Designing a minibinder for an XRE-family transcriptional regulator

The site on this Acidobacteriaceae regulator, a protein with an XRE-family helix-turn-helix domain, posed a problem of mixed chemistry. Hydrophobic side chains on its helices and loops lay among acidic and basic ones, so a binder had to cover oily surface without stranding the charges beside it.

Target sequence: MATKQDLSNSKIDPATAEAFISERRIGERIKRLRLKKSMGLVELGRHTGLSASFLSQLETGRVVPTLRNLARIAMVFSKDLSYFFEPEPHTLFRIHRKNERVRLPQTGVDDPTYYFESLGYMVPDRHLDPYFAEFVPLKSGTDVRPHVHPGSEFLFMLQGELEIKHGDKVHTVEEGDSVYFDASTPHAYKCAGKISAIALIVTMHQQHIPQPAVNLRPLGAPVTRPTALPGTPATAPANPLRTPERTGGMMQTRTSSDPSGQRRV

Starting binder sequence: MSVEERKREYKRRLEELFREFPGLKFFINVTRDDVLVKLQFLGYSMKFFFPVEDFERRMEFIYIILLIAERESQ

A model of the two together, with the target as the first chain:
């Protein structure tokens, strides 16, 4: 936890910090986001807790925003703070080449029963987690451990036969079959045949974009409390490795307006 | 250098750089062409995705942002 003592050791002076922020021309980005949603300044002010006058000054560059100002604004548009510091976004398009895949062994066992390769590795703000999965034929008596995670899962069989336990029920699927199921119910996979079962697996966790300020009416609470508290990205029941971020953003490439003369100390 | 070698090197450098920020948590992924850095600090969550050739410049930008966050908290 940061204390006042920790903060007294800051290595950046106010003028340098303001210059760094000002060179990013953040006001123009805010205006573009707002206008794309056909949102007025009063409405944005209502959602951010900032006055329309202050927001107008931000957009025109007359004032320099704090990171807290920017975080409040980003949340309304389902972006995180980094949006304002990345180059302008371009359309997400990422090829994962077969030879770049990393096969992940099953941990905690001597004889793996499956191998997974992520097909979405390095995709920022993923809504889906696709995997190429191989389930090897089992030795007699091998038991498999279940998985549980919030959200849904889609599986498409590419080769072989696979036994899927979902809750207390067991099902067998084969090449060409597909399955769509609630992944928050315990589920396990087991190769059912003499050759490896190969499947494409896509998991989609419950992605709570903090209800955009379109918790429409001052957070009226139609559906029980939105989880969006300022400063806490408390999200749907979390996969700890997957923060359910506001995920509409894509990572931007290097900005053409990289600040020159920025101080780095 | 191989992708795995680069990932270890970048992770080491981030660990050293970010040691100055108590409470900061980060995660890094590296491929042949790109780097993803996710971090949490002082209630902020940020994600940066950039080409490997930009690593040094992006680390400098992130470091400055962390300094600004620290100063704003007082």
């Amino acid at each position: 936890m940061a204390t006042k003592q920790d903060l007294s050791n800051s290595k950046i002076d106010p003028a340098t910090a303001e210059a760094f922020i000002s060179e990013r021309r953040i006001g123009e980005r805010i205006k573009r986001l707002r206008l794309k949603k056909s949102m007025g300044l009063v409405e944005l002010g209502r959602h951010t807790g900032l006055s329309a006058s202050f927001l107008s000054q931000l957009e025109t560059g007359r004032v320099v925003p704090t990171l807290r100002n920017l975080a409040r604004i980003a949340m309304v548009f389902s972006k995180d703070l980094s949006y304002f510091f990345e180059p302008e976004p371009h359309t997400l398009f990422r090829i994962h080449r077969k030879n770049e895949r990393v096969r992940l062994p099953q941990t905690g066992v001597d004889d793996p029963t499956y191998y997974f390769e992520s097909l979405g590795y390095m995709v920022p703000d993923r809504h889906l987690d696709p995997y190429f999965a191989e389930f090897v034929p089992l030795k007699s008596g091998t038991d498999v451990r279940p998985h549980v995670h919030p959200g849904s899962e889609f599986l498409f069989m590419l080769q072989g036969e696979l036994e899927i336990k979902h809750g207390d029920k067991v099902h067998t699927v084969e090449e060409g079959d597909s399955v769509y199921f609630d992944a928050s119910t315990p589920h396990a996979y087991k190769c059912a045949g003499k050759i490896s079962a190969i499947a494409l697996i896509v998991t989609m966790h419950q992605q709570h974009i903090p209800q955009p300020a379109v918790n429409l009416r001052p957070l009226g609470a139609p559906v029980t409390r939105p989880t969006a508290l300022p400063g806490t990205p408390a999200t749907a029941p979390a996969n700890p490795l997957r923060t359910p971020e506001r995920t509409g953003g894509m990572m931007q490439t290097r900005t053409s307006s990289d600040p020159s003369g920025q101080r780095r100390v | 250098m191989s992708v795995e070698e680069r990932k270890r090197e970048y992770k080491r450098r981030l660990e050293e750089l970010f040691r100055e920020f108590p409470g900061l948590k980060f995660f890094i992924n590296v491929t042949r062409d790109d780097v993803l850095v996710k971090l949490q600090f002082l209630g902020y969550s940020m994600k940066f995705f950039f080409p490997v050739e930009d690593f040094e410049r992006r680390m400098e930008f992130i470091y400055i942002i962390l300094l600004i966050a620290e100063r704003e908290s007082q």

The 74-residue binder met the site mainly with its second helix and third strand. All structures and effects described here came from comparing computed models, and none was measured. Each mutant was judged against the template, the best design up to that point, which at first was the starting binder.

1. With L36V, L42M, M46Q and E72R, predicted affinity fell sharply. No reliable binding arrangement emerged. In the template, L36 had rested on target M122, M46 on target L81 and S82, and E72 had hydrogen-bonded to the backbone of target L67 and R68. Reversing a charge beside that arginine may have hurt, but no swap was isolated.

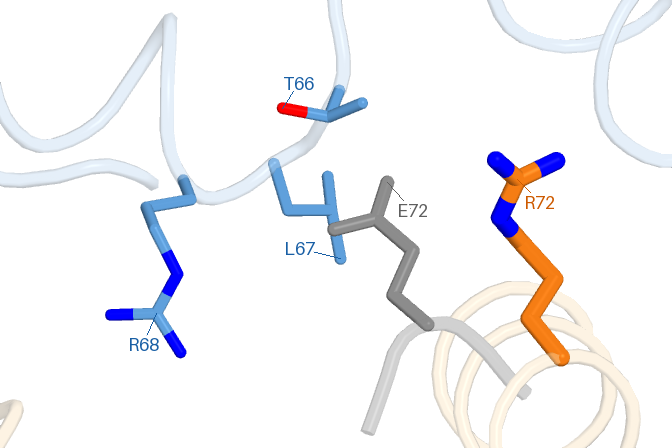
E72R overlaid on the earlier pose near target T66, L67 and R68, with the old side chain gray, the new one orange and target residues blue. Each close-up shows one of several predicted models, with close polar atoms joined by dashes; the text follows the consensus of the predictions, so the two can differ.

2. E20A, E60R, F61Y and A69G left predicted affinity about level, and the template stayed. Y61 kept the ring's contact with target R24, added a hydrogen bond to it and reached target F20, while A20 gave up a salt bridge to target K11. R60 and G69 only brushed the target. Gains and losses may have cancelled.

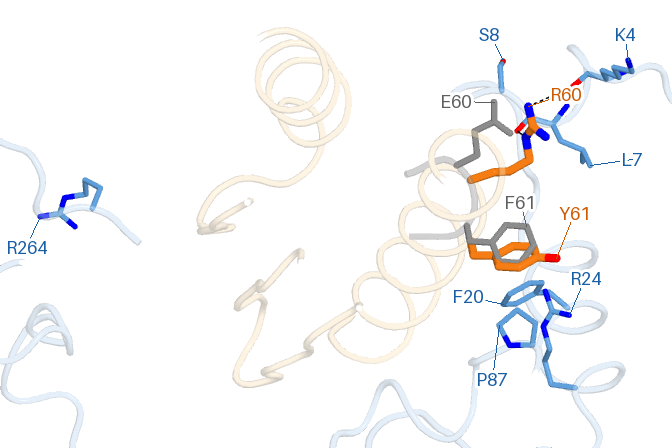
F61Y and E60R with target S8, F20 and R24.

3. D33E made no appreciable difference to predicted affinity and was not kept. The loop aspartate had no consistent partner, and the longer glutamate merely grazed target I95.

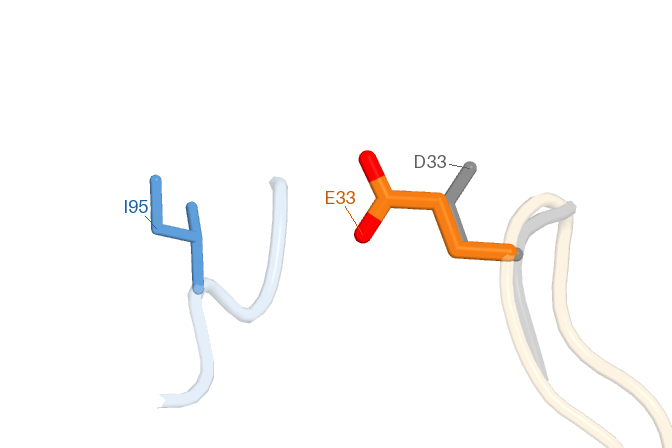
D33E near target I95, with the old binder overlaid on the new pose.

4. Predicted affinity rose with S45P, F48W, F49I and P51E, and this mutant became the template. F48 had lain against target S82 and E86; the larger W48 met target S82 and F85. I49 preserved the contacts with target M122 and P124 and gained a backbone hydrogen bond to target R94. Positions 45 and 51 made little or no contact. Better hydrophobic cover from the third strand was a plausible cause, though the credit belonged to the set.

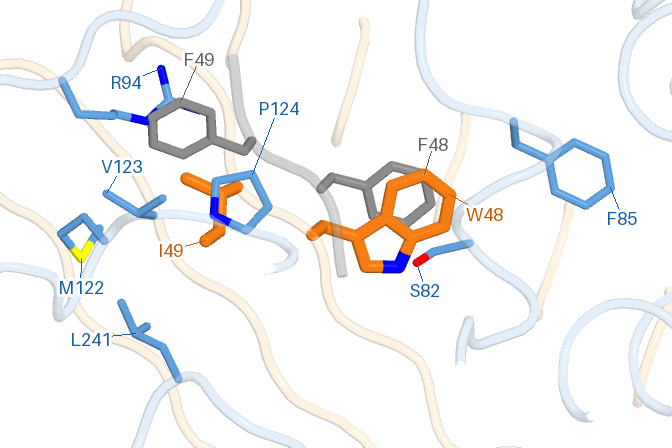
F48W and F49I with target S82, F85, R94, M122 and P124.

5. M46W, F50M, R58Q and I65V brought a steep fall in predicted affinity. The model could not place this binder with confidence. M46 had touched target L81, I65 target F20 and F85, and R58 target P87 and the F85 backbone. Adding bulk at one hydrophobic contact while trimming another may have spoiled the fit.

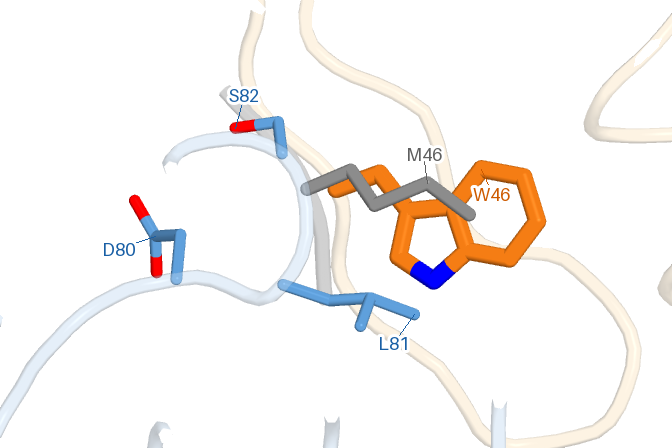
M46W beside target D80, L81 and S82.

6. D33E, now on the new template, again left predicted affinity essentially unchanged and was set aside. Here either acid formed a salt bridge with target R97, so the extra methylene apparently added nothing.

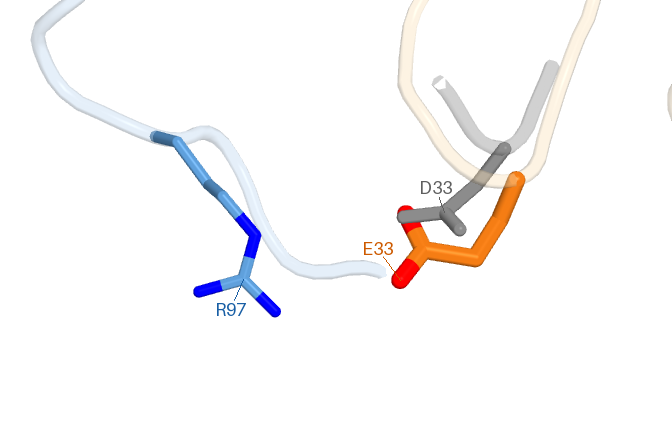
D33E beside target R97.

7. K38M, R58Y, E60V and E72Q lowered predicted affinity greatly. M38 lost the lysine's hold on target P240, and Y58 stayed against target P87 but lost the hydrogen bond to the F85 backbone. Q72 still bonded to the backbone of target L67, though no longer to that of R68. Binder W48 also left target F85, and binder R71 left target I12, so the damage extended beyond the swapped positions.

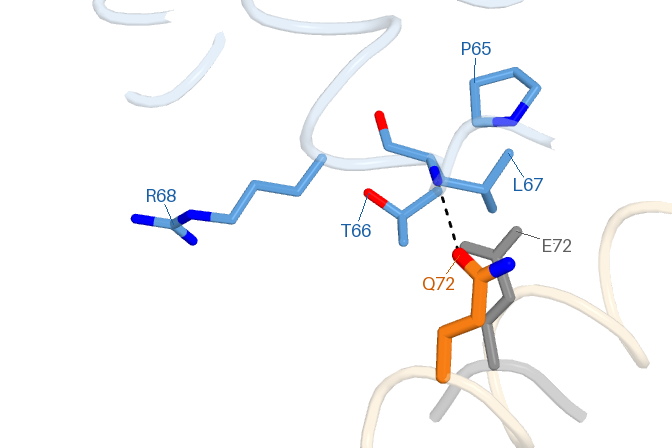
E72Q with target T66, L67 and R68.

8. After D34E alone, predicted affinity fell. D34, on the second strand, had lain against target R94 and formed a salt bridge with it, whereas E34 found no lasting partner. Since the charge was the same, the pairing probably depended on the shorter reach of aspartate.

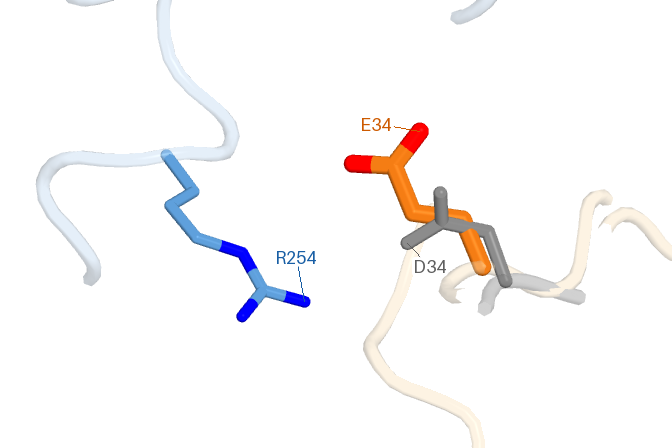
D34E with target R254, the old binder overlaid on the new pose.

9. I68W also reduced predicted affinity. From the second helix, I68 had nestled among target I12, A17, F20, I21 and L67. Tryptophan kept target I21 and L67 and reached F85, but lost the rest. The binder moved, parting its R71 from target I12, and new contacts, including a salt bridge from binder R58 to target E86, did not compensate. The indole seemed too bulky for this hollow.

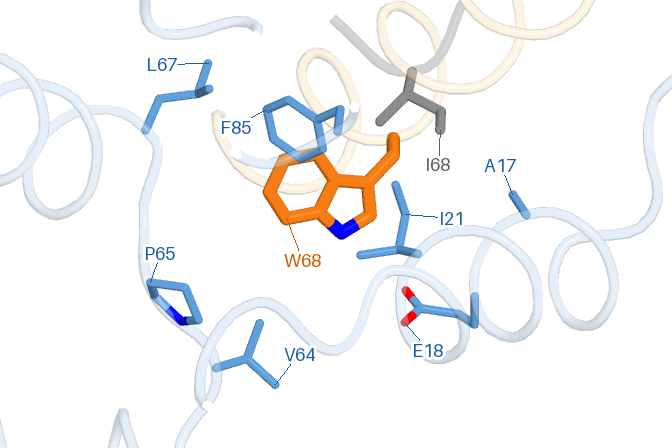
W68, from the I68W swap, among target A17, I21, L67 and F85.

10. Predicted affinity dropped far with L17H, M46T, W48Y and I65L. No dependable complex was obtained. L17 had been clear of the target, but the other swaps reshaped side chains that covered target L81, S82, F85 and F20. Disturbing those neighbouring contacts together was a possible cause.

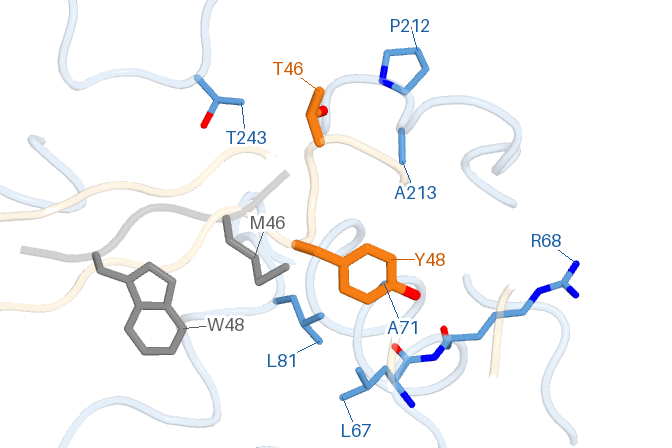
W48Y and M46T overlaid on the earlier pose, with target L67, R68, A71 and L81.

11. F61T raised predicted affinity and gave the next template. The phenyl ring had pressed against target F20 and R24, while threonine only skimmed those residues and F85. Contacts alone did not explain the gain. The binder shifted, so a smaller side chain may have let the second helix settle more comfortably.

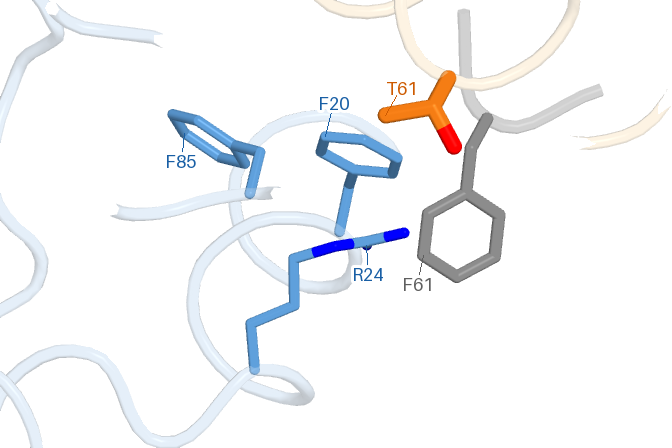
F61T with target F20, R24 and F85.

12. For P45G, R58K, R71H and E72P, predicted affinity fell. K58 exchanged contact with target P87 for a salt bridge to target E86, and G45 remained marginal. H71 lost target I12 and P14, while P72 lost target T66 and L67. Releasing the end of the helix, where proline would also disrupt backbone hydrogen bonding, probably outweighed the new ion pair.

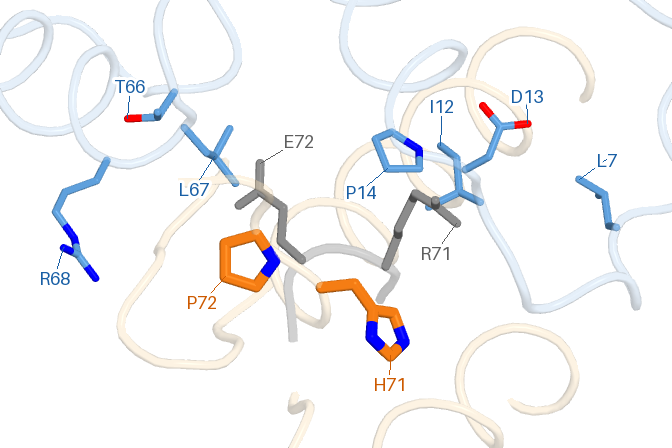
R71H and E72P with target I12, P14, T66 and L67.

13. A large fall in predicted affinity followed E20R, F27W, E53K and E72G. R20 gained a hydrogen bond to the backbone of target S10, and W27 and K53 stayed off the interface. G72 abandoned target T66 and L67, and binder Y44 lost target R68. Suspicion fell on position 72, although the other swaps could not be cleared.

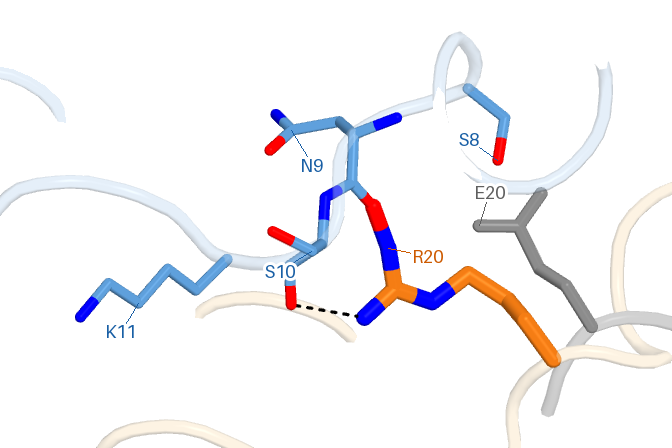
E20R near target S8, N9, S10 and K11.

14. M46Y by itself cut predicted affinity severely. Tyrosine retained methionine's contact with target L81 and added target A71. However, binder Y44 lost target L67 and L81, and binder W48 lost target E86. The rigid ring appeared to displace its neighbours on the strand, where a flexible methionine had fitted between them.

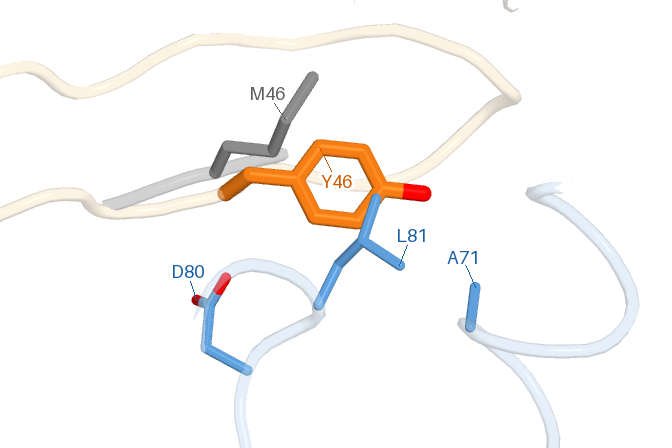
M46Y with target A71, D80 and L81, the old binder overlaid on the new pose.

15. Predicted affinity held steady with E20Q, which was not carried forward. Neither side chain engaged the target consistently. Contacts gained elsewhere, including a salt bridge from binder K7 to target E100, brought no net benefit.

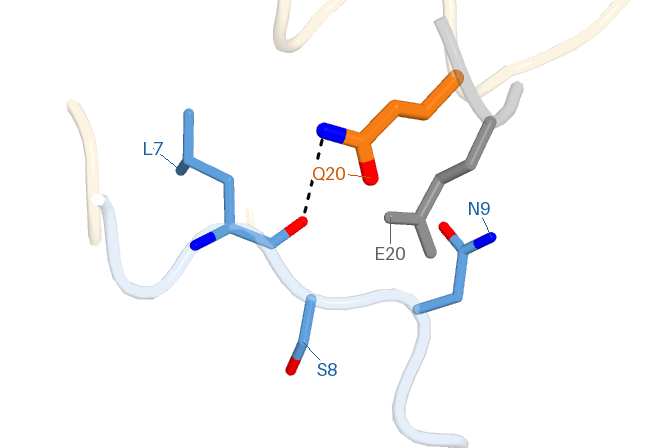
E20Q near target L7, S8 and N9, with the old binder overlaid on the new pose.

16. T31R, K38M, E53W and T61L sent predicted affinity down steeply. The binder's placement became uncertain. T31 had fitted against target E100 and M122, while the other positions had made slight contact or none. Arginine may have crowded that loop, and leucine restored bulk at 61, but their effects could not be separated.

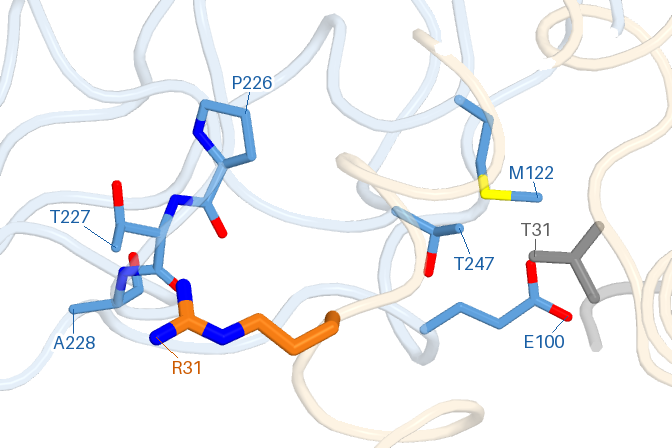
T31R overlaid on the earlier pose near target E100 and M122.

17. On this template too, D33E left predicted affinity much the same and was not adopted. Unlike D33 here, E33 formed a salt bridge with target R97, but it also approached the negative target E100. Attraction and repulsion may have balanced.

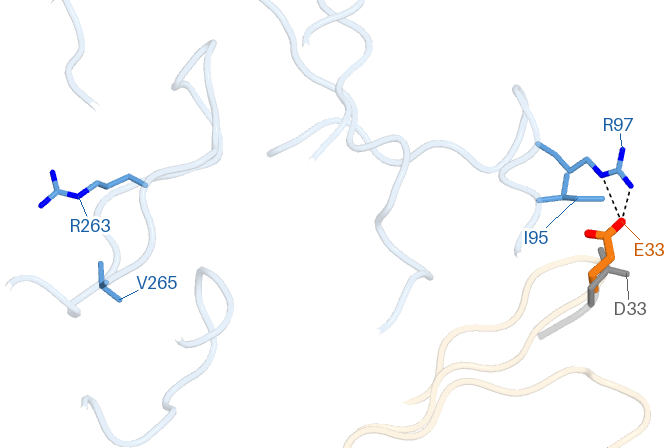
D33E with target I95 and R97.

18. With D33N, V35M, R71K and E72A, predicted affinity fell heavily. The model gave no trustworthy arrangement to inspect. D33 and V35 had contributed little contact, whereas R71 had covered target I12 and P14 and E72 had held target T66 and L67. Weakening the helix end was therefore a reasonable, unproven explanation.

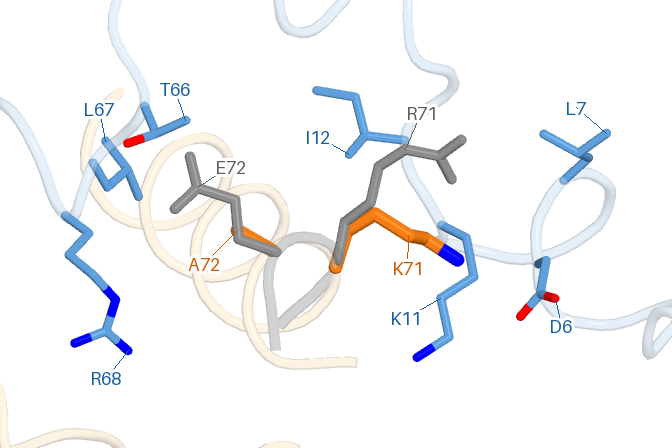
R71K and E72A overlaid on the earlier pose, with target I12, T66, L67 and R68.

The best design was mutant 11, carrying S45P, F48W, F49I, P51E and F61T. Its interface was modelled with confidence, and its predicted affinity stood far above that of the starting binder.

Final binder sequence: MSVEERKREYKRRLEELFREFPGLKFFINVTRDDVLVKLQFLGYPMKWIFEVEDFERRMETIYIILLIAERESQ

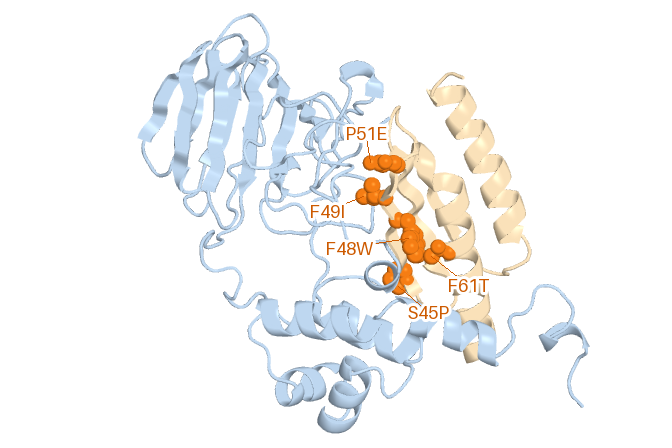
The final complex, with the target pale blue, the binder pale orange and side chains that differ from the start as orange spheres.

The predictions favored a hydrophobic interface shared between strand and helix. On the third strand, binder Y44 covered target L67, R68, A71 and L81, a flexible M46 met target L81, and the K47 backbone bonded to target D80 and S82. Binder W48 against target F85 and I49 against target M122 and P124 were favored as part of a set. On the second helix, aliphatic I64, I65 and I68 covered the patch around target F20, and small threonine was preferred to phenylalanine at 61.

Among the binder's polar residues, the predictions favored the short D34 opposite target R94. They also supported keeping R58, R71 and E72, since every mutant that altered them lost predicted affinity, though always with other swaps present. The clearest changes to avoid were tyrosine at 46, tryptophan at 68 and a longer acid at 34, while adding a salt bridge at the periphery was not enough to raise predicted affinity.